Side-chain swaps in a nanobody directed at a UPF0201 protein

The target is the UPF0201 protein ENN54_02605 from Candidatus Thermoplasmatota, possibly a single domain of it. The site spans helices, strands and the loops between them.

Target sequence: MEVSISAPVSATEDPERVKSAICNLFPEAAVQAHPDRLEASAHSLDMFRELLKKQQIRDTARQVLRHARRDHHLAFALNKQAAYAGAVNFAVVGHPLGVIQVTVEAEDPEALIDWLTEI

Starting nanobody: QVQLQESGGGLVQSGGSLRLSCAASRNISSFQAMGWYRQAPGNQRELVASITRVGLILYVDSVKGRFTISRDIAENTVYLQMNSLNPEDTAVYYCKGISWEGWTKNVYWGKGTQVTVSS

The predicted pose of the binder on its target:
């Protein structure tokens, strides 16, 4: 499983805090800094899945992820401030400071969604 | 150089308890994540439990409710309390730490401590 993560870093943001936000949700991620964004890669969604369970948002996540599904990948956006606090909150594009964009390459995105959101 | 040293392993009867310790040579509050992994003969090393800098905890399903990860920042030590042990828990247990030095990700492993659970 390949997890690609991207988040813009505005001039008013501390890039260390954006890195911490990513690493809270994806603790094993490799993060690279670019002039105006961070890019990261991971191979596991285990912490993300655990957070969906602990926050009791698996039903909401299922609906969001099924709407965001494409043929061989799953693409969704996360709120930066929530992630910095160690929580998952699904975001819409257009937030003034941007979002944490996540793309997961998967052979079977429906099976992945079921696994992420099962009890 | 960061060094991680495990201790507390040994031989225990099924149903028994052990507490593993991982002493770090530097302040553990600076690690983005720390955790415990185990490897039985013939198997790949697998996650057992992890704790992030902000206190997010993940357990593999097979140990939930039986194992507890914790840390003592003053002692620079991460613990794994293992209760209700069974023979399938027999493995070498490794401490892992992830830290960032600027934008360089460093992964540290301990040398491991043997846990053997007899029936």
């Amino acid at each position: 499983m390949e997890v690609s993560i991207s988040a813009p870093v505005s001039a008013t943001e501390d890039p260390e805090r954006v890195k911490s936000a990513i690493c809270n949700l994806f603790p094993e991620a490799a993060v690279q800094a670019h002039p105006d964004r961070l890019e990261a890669s991971a191979h596991s969604l285990d912490m993300f899945r655990e957070l969906l369970k602990k926050q009791q948002i698996r039903d909401t996540a299922r609906q969001v992820l099924r709407h965001a599904r494409r043929d061989h990948h799953l693409a969704f956006a996360l709120n930066k401030q929530a992630a910095y606090a160690g929580a998952v909150n699904f975001a819409v594009v257009g937030h003034p400071l941007g979002v944490i964009q996540v793309t997961v390459e998967a052979e079977d995105p429906e099976a992945l969604i079921d696994w992420l959101t099962e009890i | 150089q960061v060094q991680l040293q495990e201790s507390g392993g040994g031989l225990v009867q099924s149903g028994g308890s052990l507490r593993l310790s991982c002493a770090a040579s530097r302040n553990i509050s600076s690690f983005q994540a720390m955790g415990w992994y185990r490897q039985a003969p013939g198997n790949q090393r697998e996650l057992v439990a992890s704790i992030t800098r902000v206190g997010l905890i993940l357990y593999v399903d097979s140990v939930k409710g039986r194992f507890t990860i914790s840390r003592d920042i003053a002692e620079n030590t991460v613990y794994l309390q293992m209760n209700s042990l069974n023979p399938e828990d027999t493995a070498v247990y490794y401490c892992k730490g992830i830290s960032w030095e600027g934008w360089t990700k460093n992964v540290y492993w301990g040398k491991g401590t043997q846990v053997t659970v007899s029936s």

All structures and binding outcomes here are computed predictions, not measurements. Numbering is sequential along each chain, with no antibody scheme applied.

On the target, a helix carrying Pro15, Lys19, Cys23 and Asn24 leads into a loop with Pro27 and Glu28, while another helix presents Asp46, Met47 and Glu50. Each round makes one or more swaps in the current lead, initially the starting nanobody.

Round 1 makes the swap W103F in CDR3, where the tryptophan rests against target Pro15, Lys19, Ala33 and Leu38. The change is predicted to impair binding. No reliable pose emerges, so any reason is tentative, but the smaller ring may cover this patch less well in this design.

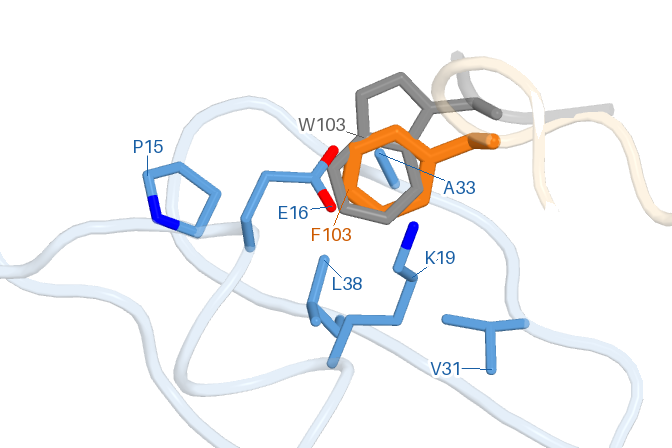
W103F beside target Pro15, Lys19, Ala33 and Leu38, with the old side chain gray, the new one orange and target residues blue. In every panel, a dashed line is a polar contact in that particular model; a bond that most other predictions lack is treated as absent in the text.

Round 2 introduces L56N in CDR2, replacing a leucine that contacts target Asn24, Met47, Leu51 and Gly86. The modelled interaction gets much stronger, and the variant becomes the current lead. The asparagine still touches Met47 and Leu51 and hydrogen-bonds to the backbone of Asn24 and Gly86, suggesting that this spot suits a polar group. Elsewhere, binder Gln32 gains a hydrogen bond to target Asn24, while binder Ile57 loses its backbone bond to target Lys54 and binder Trp100 leaves target Ala30.

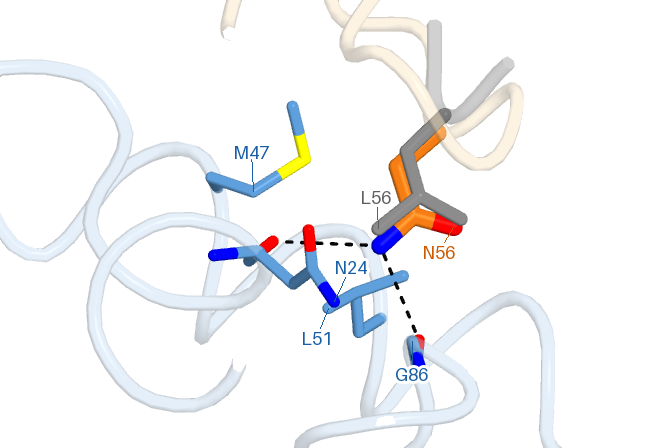
L56N with target Asn24, Met47, Leu51 and Gly86.

Round 3 applies W103F to the new lead, whose tryptophan still meets target Pro15, Lys19, Ala33 and Leu38. The modelled interaction gets weaker. Phenylalanine picks up target Val31 but misses Pro15, so lost coverage at that end of the patch may be the cost.

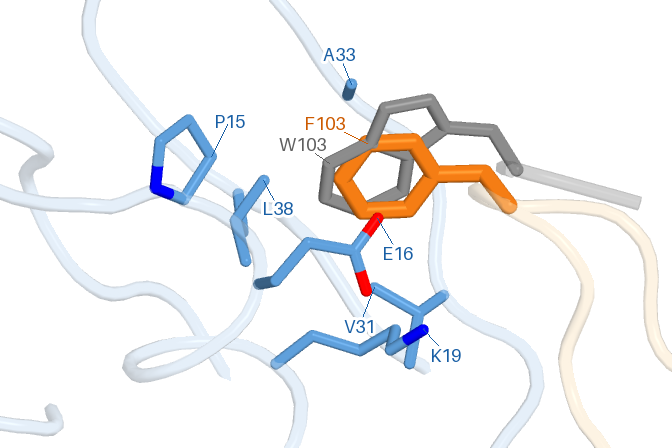
W103F with target Pro15, Lys19, Val31, Ala33 and Leu38.

Round 4 tests T52K, at a CDR2 threonine lying against target Pro27. The swap is predicted to impair binding severely. The complex cannot be placed with confidence; a long, charged side chain is plausibly a poor substitute for a compact one against the proline ring.

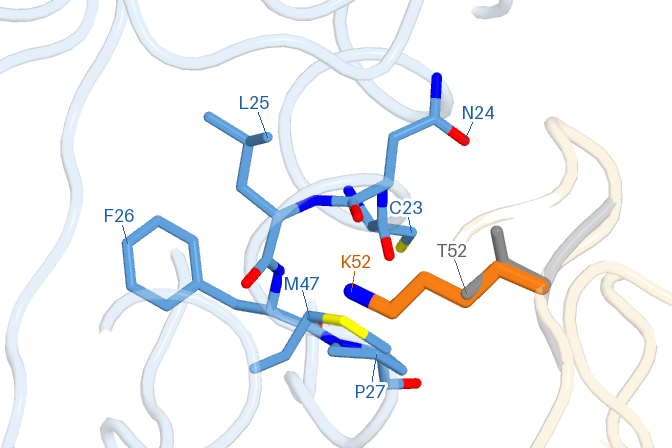
T52K, overlaid on the earlier design's pose, near target Cys23, Asn24, Pro27 and Met47.

Round 5 combines S50T, T52S, I98F and K105R. In CDR2, Ser50 grazes target Met47 and Thr52 sits on Pro27. In CDR3, Ile98 brushes target Pro27 and Glu28, and Lys105 hydrogen-bonds to the Glu28 backbone. The modelled interaction gets far weaker. Thr50 still grazes Met47, Ser52 has no lasting contact and Phe98 only skims Cys23, while Arg105 lies against Glu28 and bonds to its backbone and that of Ala29. Lost packing on Pro27 may contribute, but the effects cannot be separated.

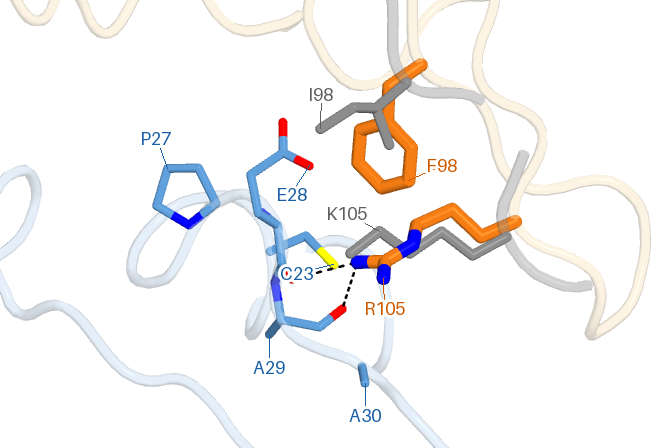
K105R and I98F with target Cys23, Pro27, Glu28 and Ala29.

Round 6 takes K105R alone, replacing the lysine bonded to the backbone of target Glu28. Predicted binding is essentially unchanged, and the lead keeps its lysine. Arginine retains that bond and adds a salt bridge with Glu28 and a bond to the Ala29 backbone, without evident benefit. The previous round's loss therefore probably involves the other swaps.

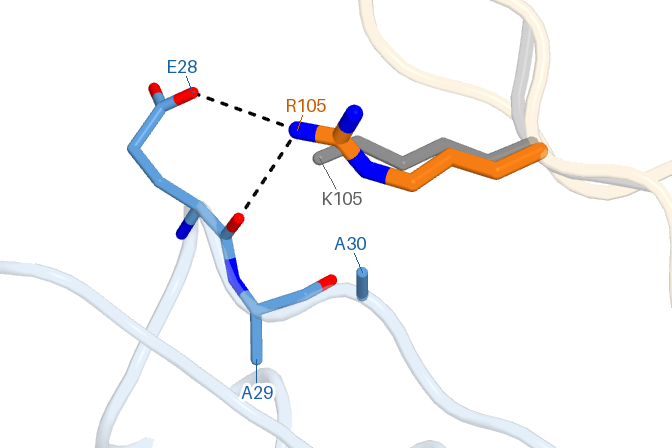
K105R with target Glu28, Ala29 and Ala30.

Round 7 makes V54S in CDR2, where valine leans on target Asn24. This is predicted to impair binding greatly. No dependable pose is found. Serine lacks valine's branched, nonpolar surface, which may be needed for a close fit here.

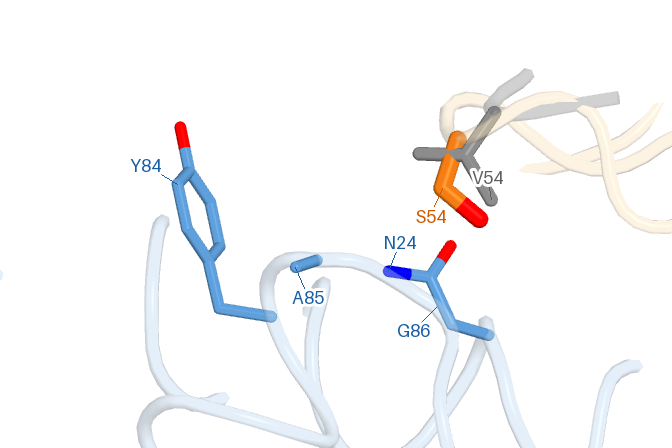
V54S with target Asn24, Tyr84, Ala85 and Gly86.

Round 8 introduces S99L at a CDR3 serine with no persistent target contact. The swap is predicted to improve binding and is carried forward. Leucine makes no lasting contact either, so the interface does not explain the gain, though an effect on the loop's shape is conceivable.

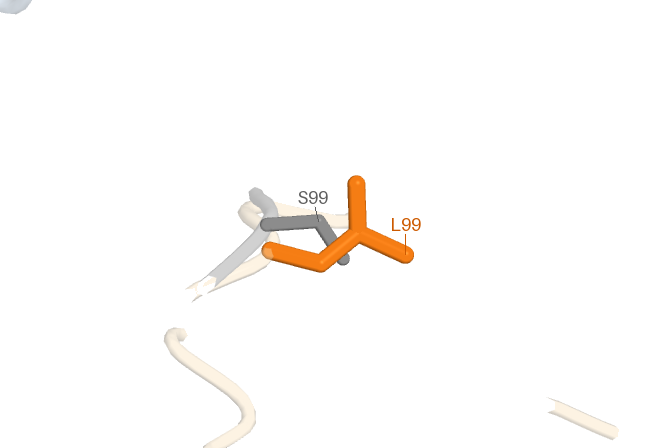
S99L, with no target residue near enough to be drawn.

Round 9 brings together T52M, W100Y, W103V and K105N. Binder Thr52 touches target Pro27, and Trp100 covers target Lys19, Cys23 and Val31. Binder Trp103 spans target Pro15, Glu16, Lys19, Ala33 and Leu38, and Lys105 bonds to the Glu28 backbone. The modelled interaction weakens sharply. The pose is uncertain, and although shrinking both tryptophans removes much packing surface, no single swap can be blamed.

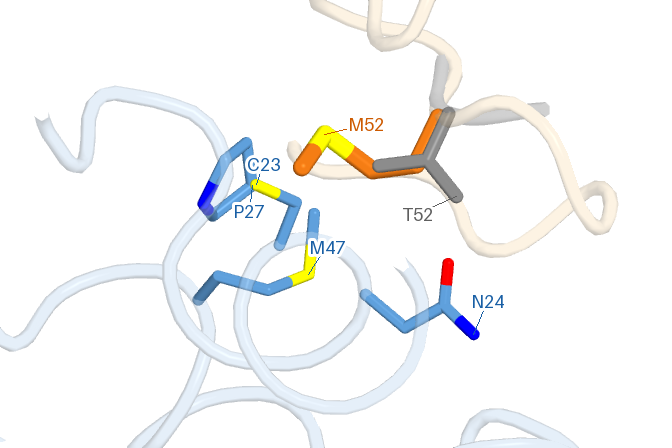
T52M, overlaid on the earlier design's pose, near target Cys23, Asn24, Pro27 and Met47.

Round 10 tries W103F in the lead that now carries Leu99, with the tryptophan covering target Pro15, Glu16, Lys19, Ala33 and Leu38. The modelled interaction stays about level, and the lead is unchanged. Phenylalanine keeps all these neighbours and adds Val31, while binder Lys105 gains a bond to the target Ala29 backbone. The smaller ring appears adequate when it reaches the whole patch, which may depend on the surrounding loop.

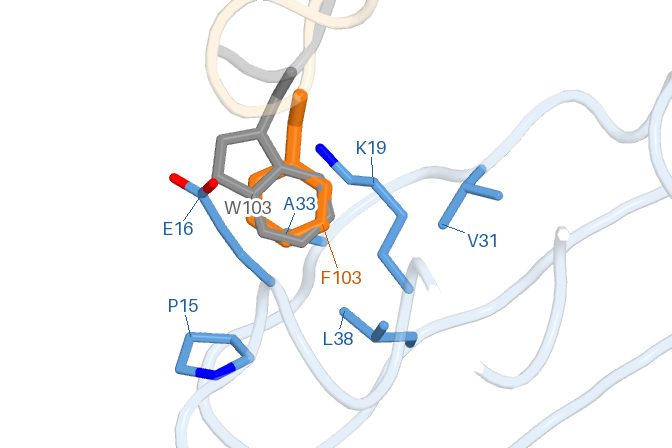
W103F with target Pro15, Glu16, Lys19, Val31, Ala33 and Leu38.

Round 11 tests K105Y, removing the lysine that bonds to the backbone of target Glu28. The swap is predicted to impair binding markedly. No trustworthy pose results. Since arginine is tolerated, a flexible, positive side chain probably suits this acidic loop better than a neutral ring does.

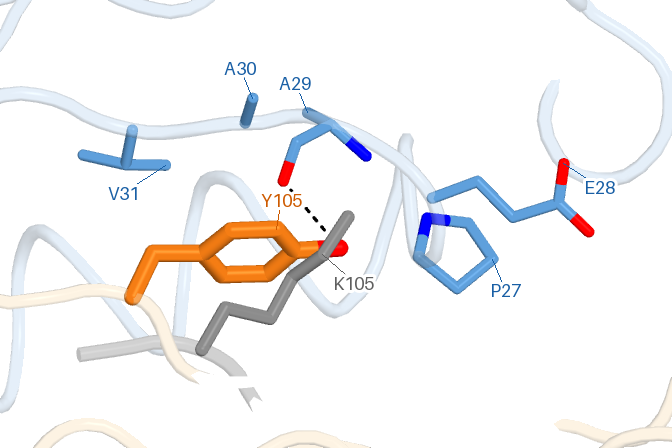
K105Y with target Pro27, Glu28, Ala29 and Val31.

Round 12 applies V54S to the current lead, where the valine still contacts target Asn24. The modelled interaction gets much weaker. Once more the placement is unreliable, consistent with a need for valine's nonpolar bulk in both backgrounds.

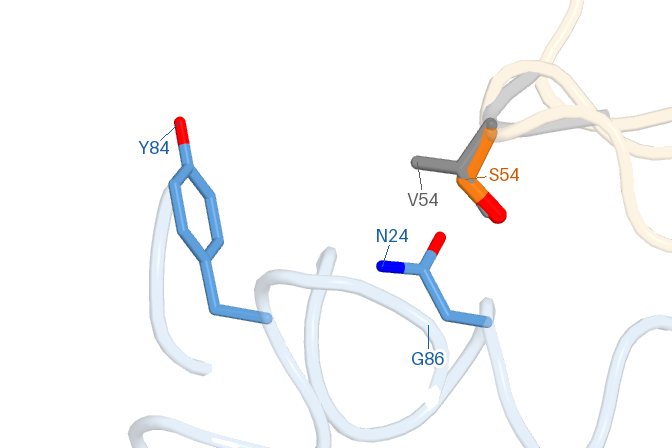
V54S, overlaid on the earlier design's pose, near target Asn24, Tyr84 and Gly86.

Round 13 makes L58M, at a CDR2 leucine set against target Asp46, Met47 and Glu50. This is predicted to impair binding substantially. Methionine touches the same residues, so the contacts offer no explanation; leucine's branched, less flexible shape may simply fit the helix better.

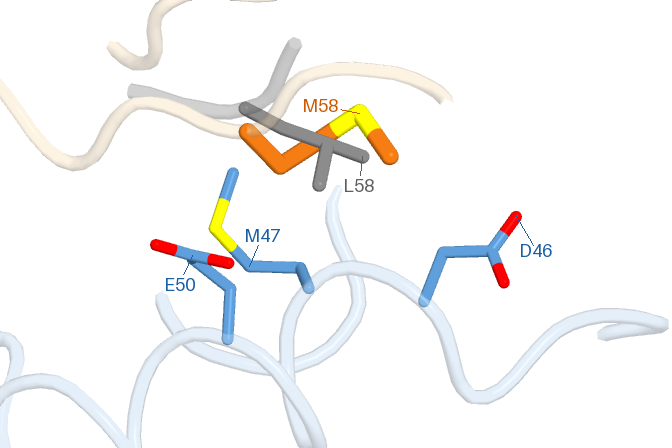
L58M with target Asp46, Met47 and Glu50.

Round 14 introduces G102D in CDR3, where the glycine backbone hydrogen-bonds to target Lys19. The modelled interaction gets weaker. Aspartate forms no salt bridge with Lys19 or any other stable contact, although binder Trp103 gains a hydrogen bond to target Glu16. Glycine may permit a backbone conformation that aspartate disfavors.

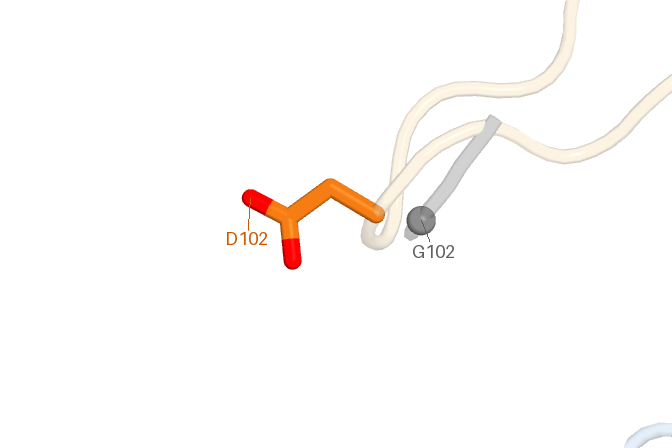
G102D, with no target residue within drawing range.

Round 15 combines T52S, L58S, K96S and I98L. Binder Thr52 meets target Pro27, and Leu58 meets target Asp46, Met47 and Glu50. In CDR3, Lys96 forms a salt bridge with target Glu28, which Ile98 also touches. Together the swaps are predicted to impair binding heavily. No clear pose emerges. The serines remove both packing surface and a charge partner, a plausible cause that cannot be narrowed to one position.

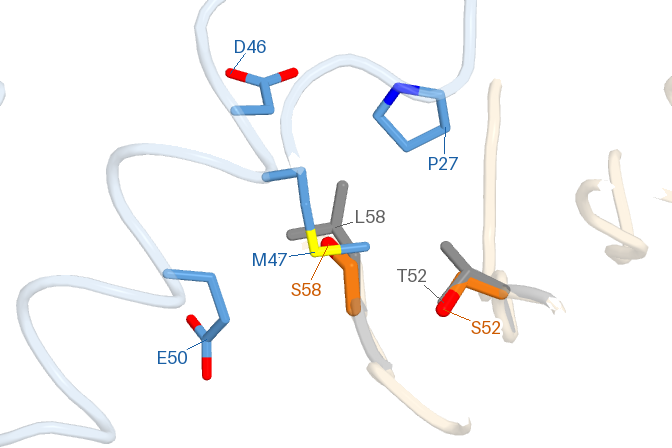
L58S and T52S, overlaid on the earlier design's pose, near target Pro27, Asp46, Met47 and Glu50.

Round 16 makes S30D, A33L, N56S and W103F. In CDR1, Ser30 has no regular contact and Ala33 only brushes target Pro27. Binder Asn56 touches target Met47 and Leu51 and bonds to the Gly86 backbone, while Trp103 covers its patch from target Pro15 to Leu38. The modelled interaction gets stronger, and all four swaps enter the lead.

Binder Leu33 now packs against target Pro27 and Glu28, Asp30 makes no steady contact, and Ser56 keeps only Met47. As in round 10, Phe103 adds target Val31 and Lys105 gains the Ala29 backbone. The extra packing by Leu33 is a reasonable explanation, but no variant isolates it. The bond to Gly86 appears dispensable in this combination.

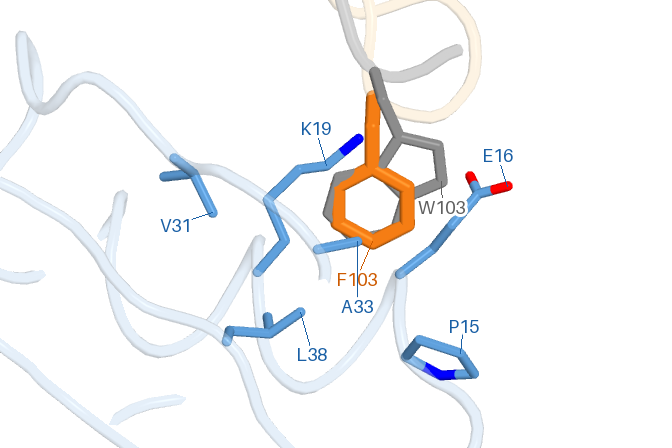
W103F with target Pro15, Glu16, Lys19, Val31, Ala33 and Leu38.

Round 17 tests I98R, at the CDR3 isoleucine resting on target Glu28. The swap is predicted to impair binding strongly. Arginine hydrogen-bonds to the backbone of target Pro27 and Ala29, and binder Trp100 gains target Ser20. However, Trp100 loses Val31, and binder Leu33 and Lys105 lose their contacts with Glu28, suggesting that the long side chain disturbs its neighbours.

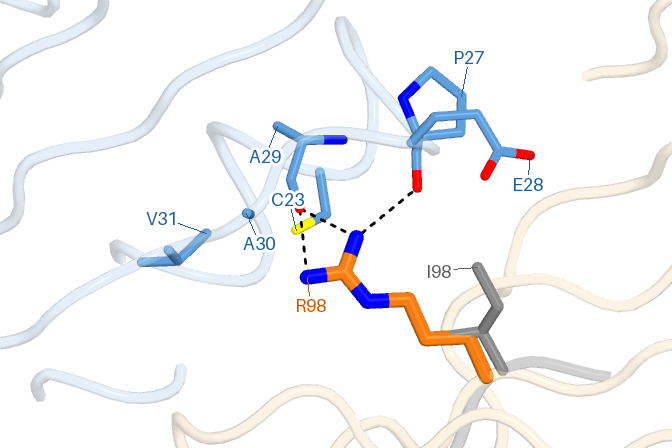
I98R with target Cys23, Pro27, Glu28, Ala29 and Val31.

The best design overall comes from round 16 and differs from the start by S30D, A33L, L56S, S99L and W103F. Its predicted binding is far stronger than the starting nanobody's, and its interface is modelled with confidence.

Final nanobody: QVQLQESGGGLVQSGGSLRLSCAASRNISDFQLMGWYRQAPGNQRELVASITRVGSILYVDSVKGRFTISRDIAENTVYLQMNSLNPEDTAVYYCKGILWEGFTKNVYWGKGTQVTVSS

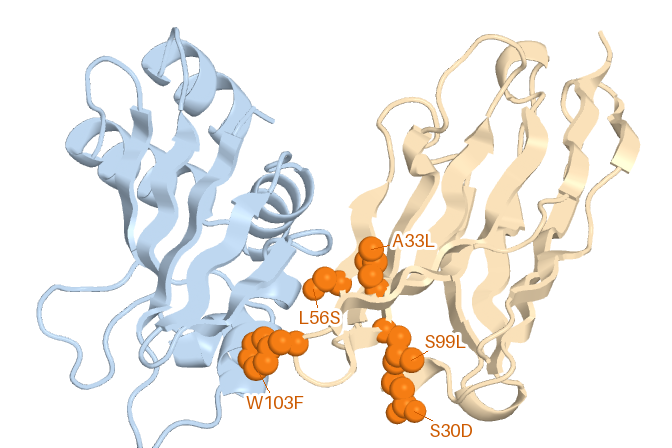
The whole final complex, with the target pale blue, the binder pale orange and side chains that differ from the start as orange spheres.

The predictions favor a binder that surrounds the target's Pro27–Glu28 loop with aliphatic packing and positive charge. Binder Leu33, Thr52 and Ile98 provide the packing, Lys96 and framework Tyr37 pair with Glu28, and lysine or arginine at binder position 105 bonds to the loop backbone. In CDR3, the favored arrangement has Trp100 over target Lys19, Cys23 and Val31, glycine at 102, leucine at 99 and an aromatic ring at 103, where phenylalanine serves only in some backgrounds. In CDR2, it has branched Val54 against target Asn24, Leu58 against the Met47 helix and a small polar residue at 56. Framework Lys64 pairs with target Glu50, though this contact, like those of Tyr37, Lys96 and Trp100, is never tested alone.

The predictions disfavor lysine at binder position 52, serine at 54, methionine at 58, arginine at 98, aspartate at 102 and tyrosine at 105. Added hydrogen bonds do not by themselves improve modelled binding, particularly when they come at the expense of existing packing.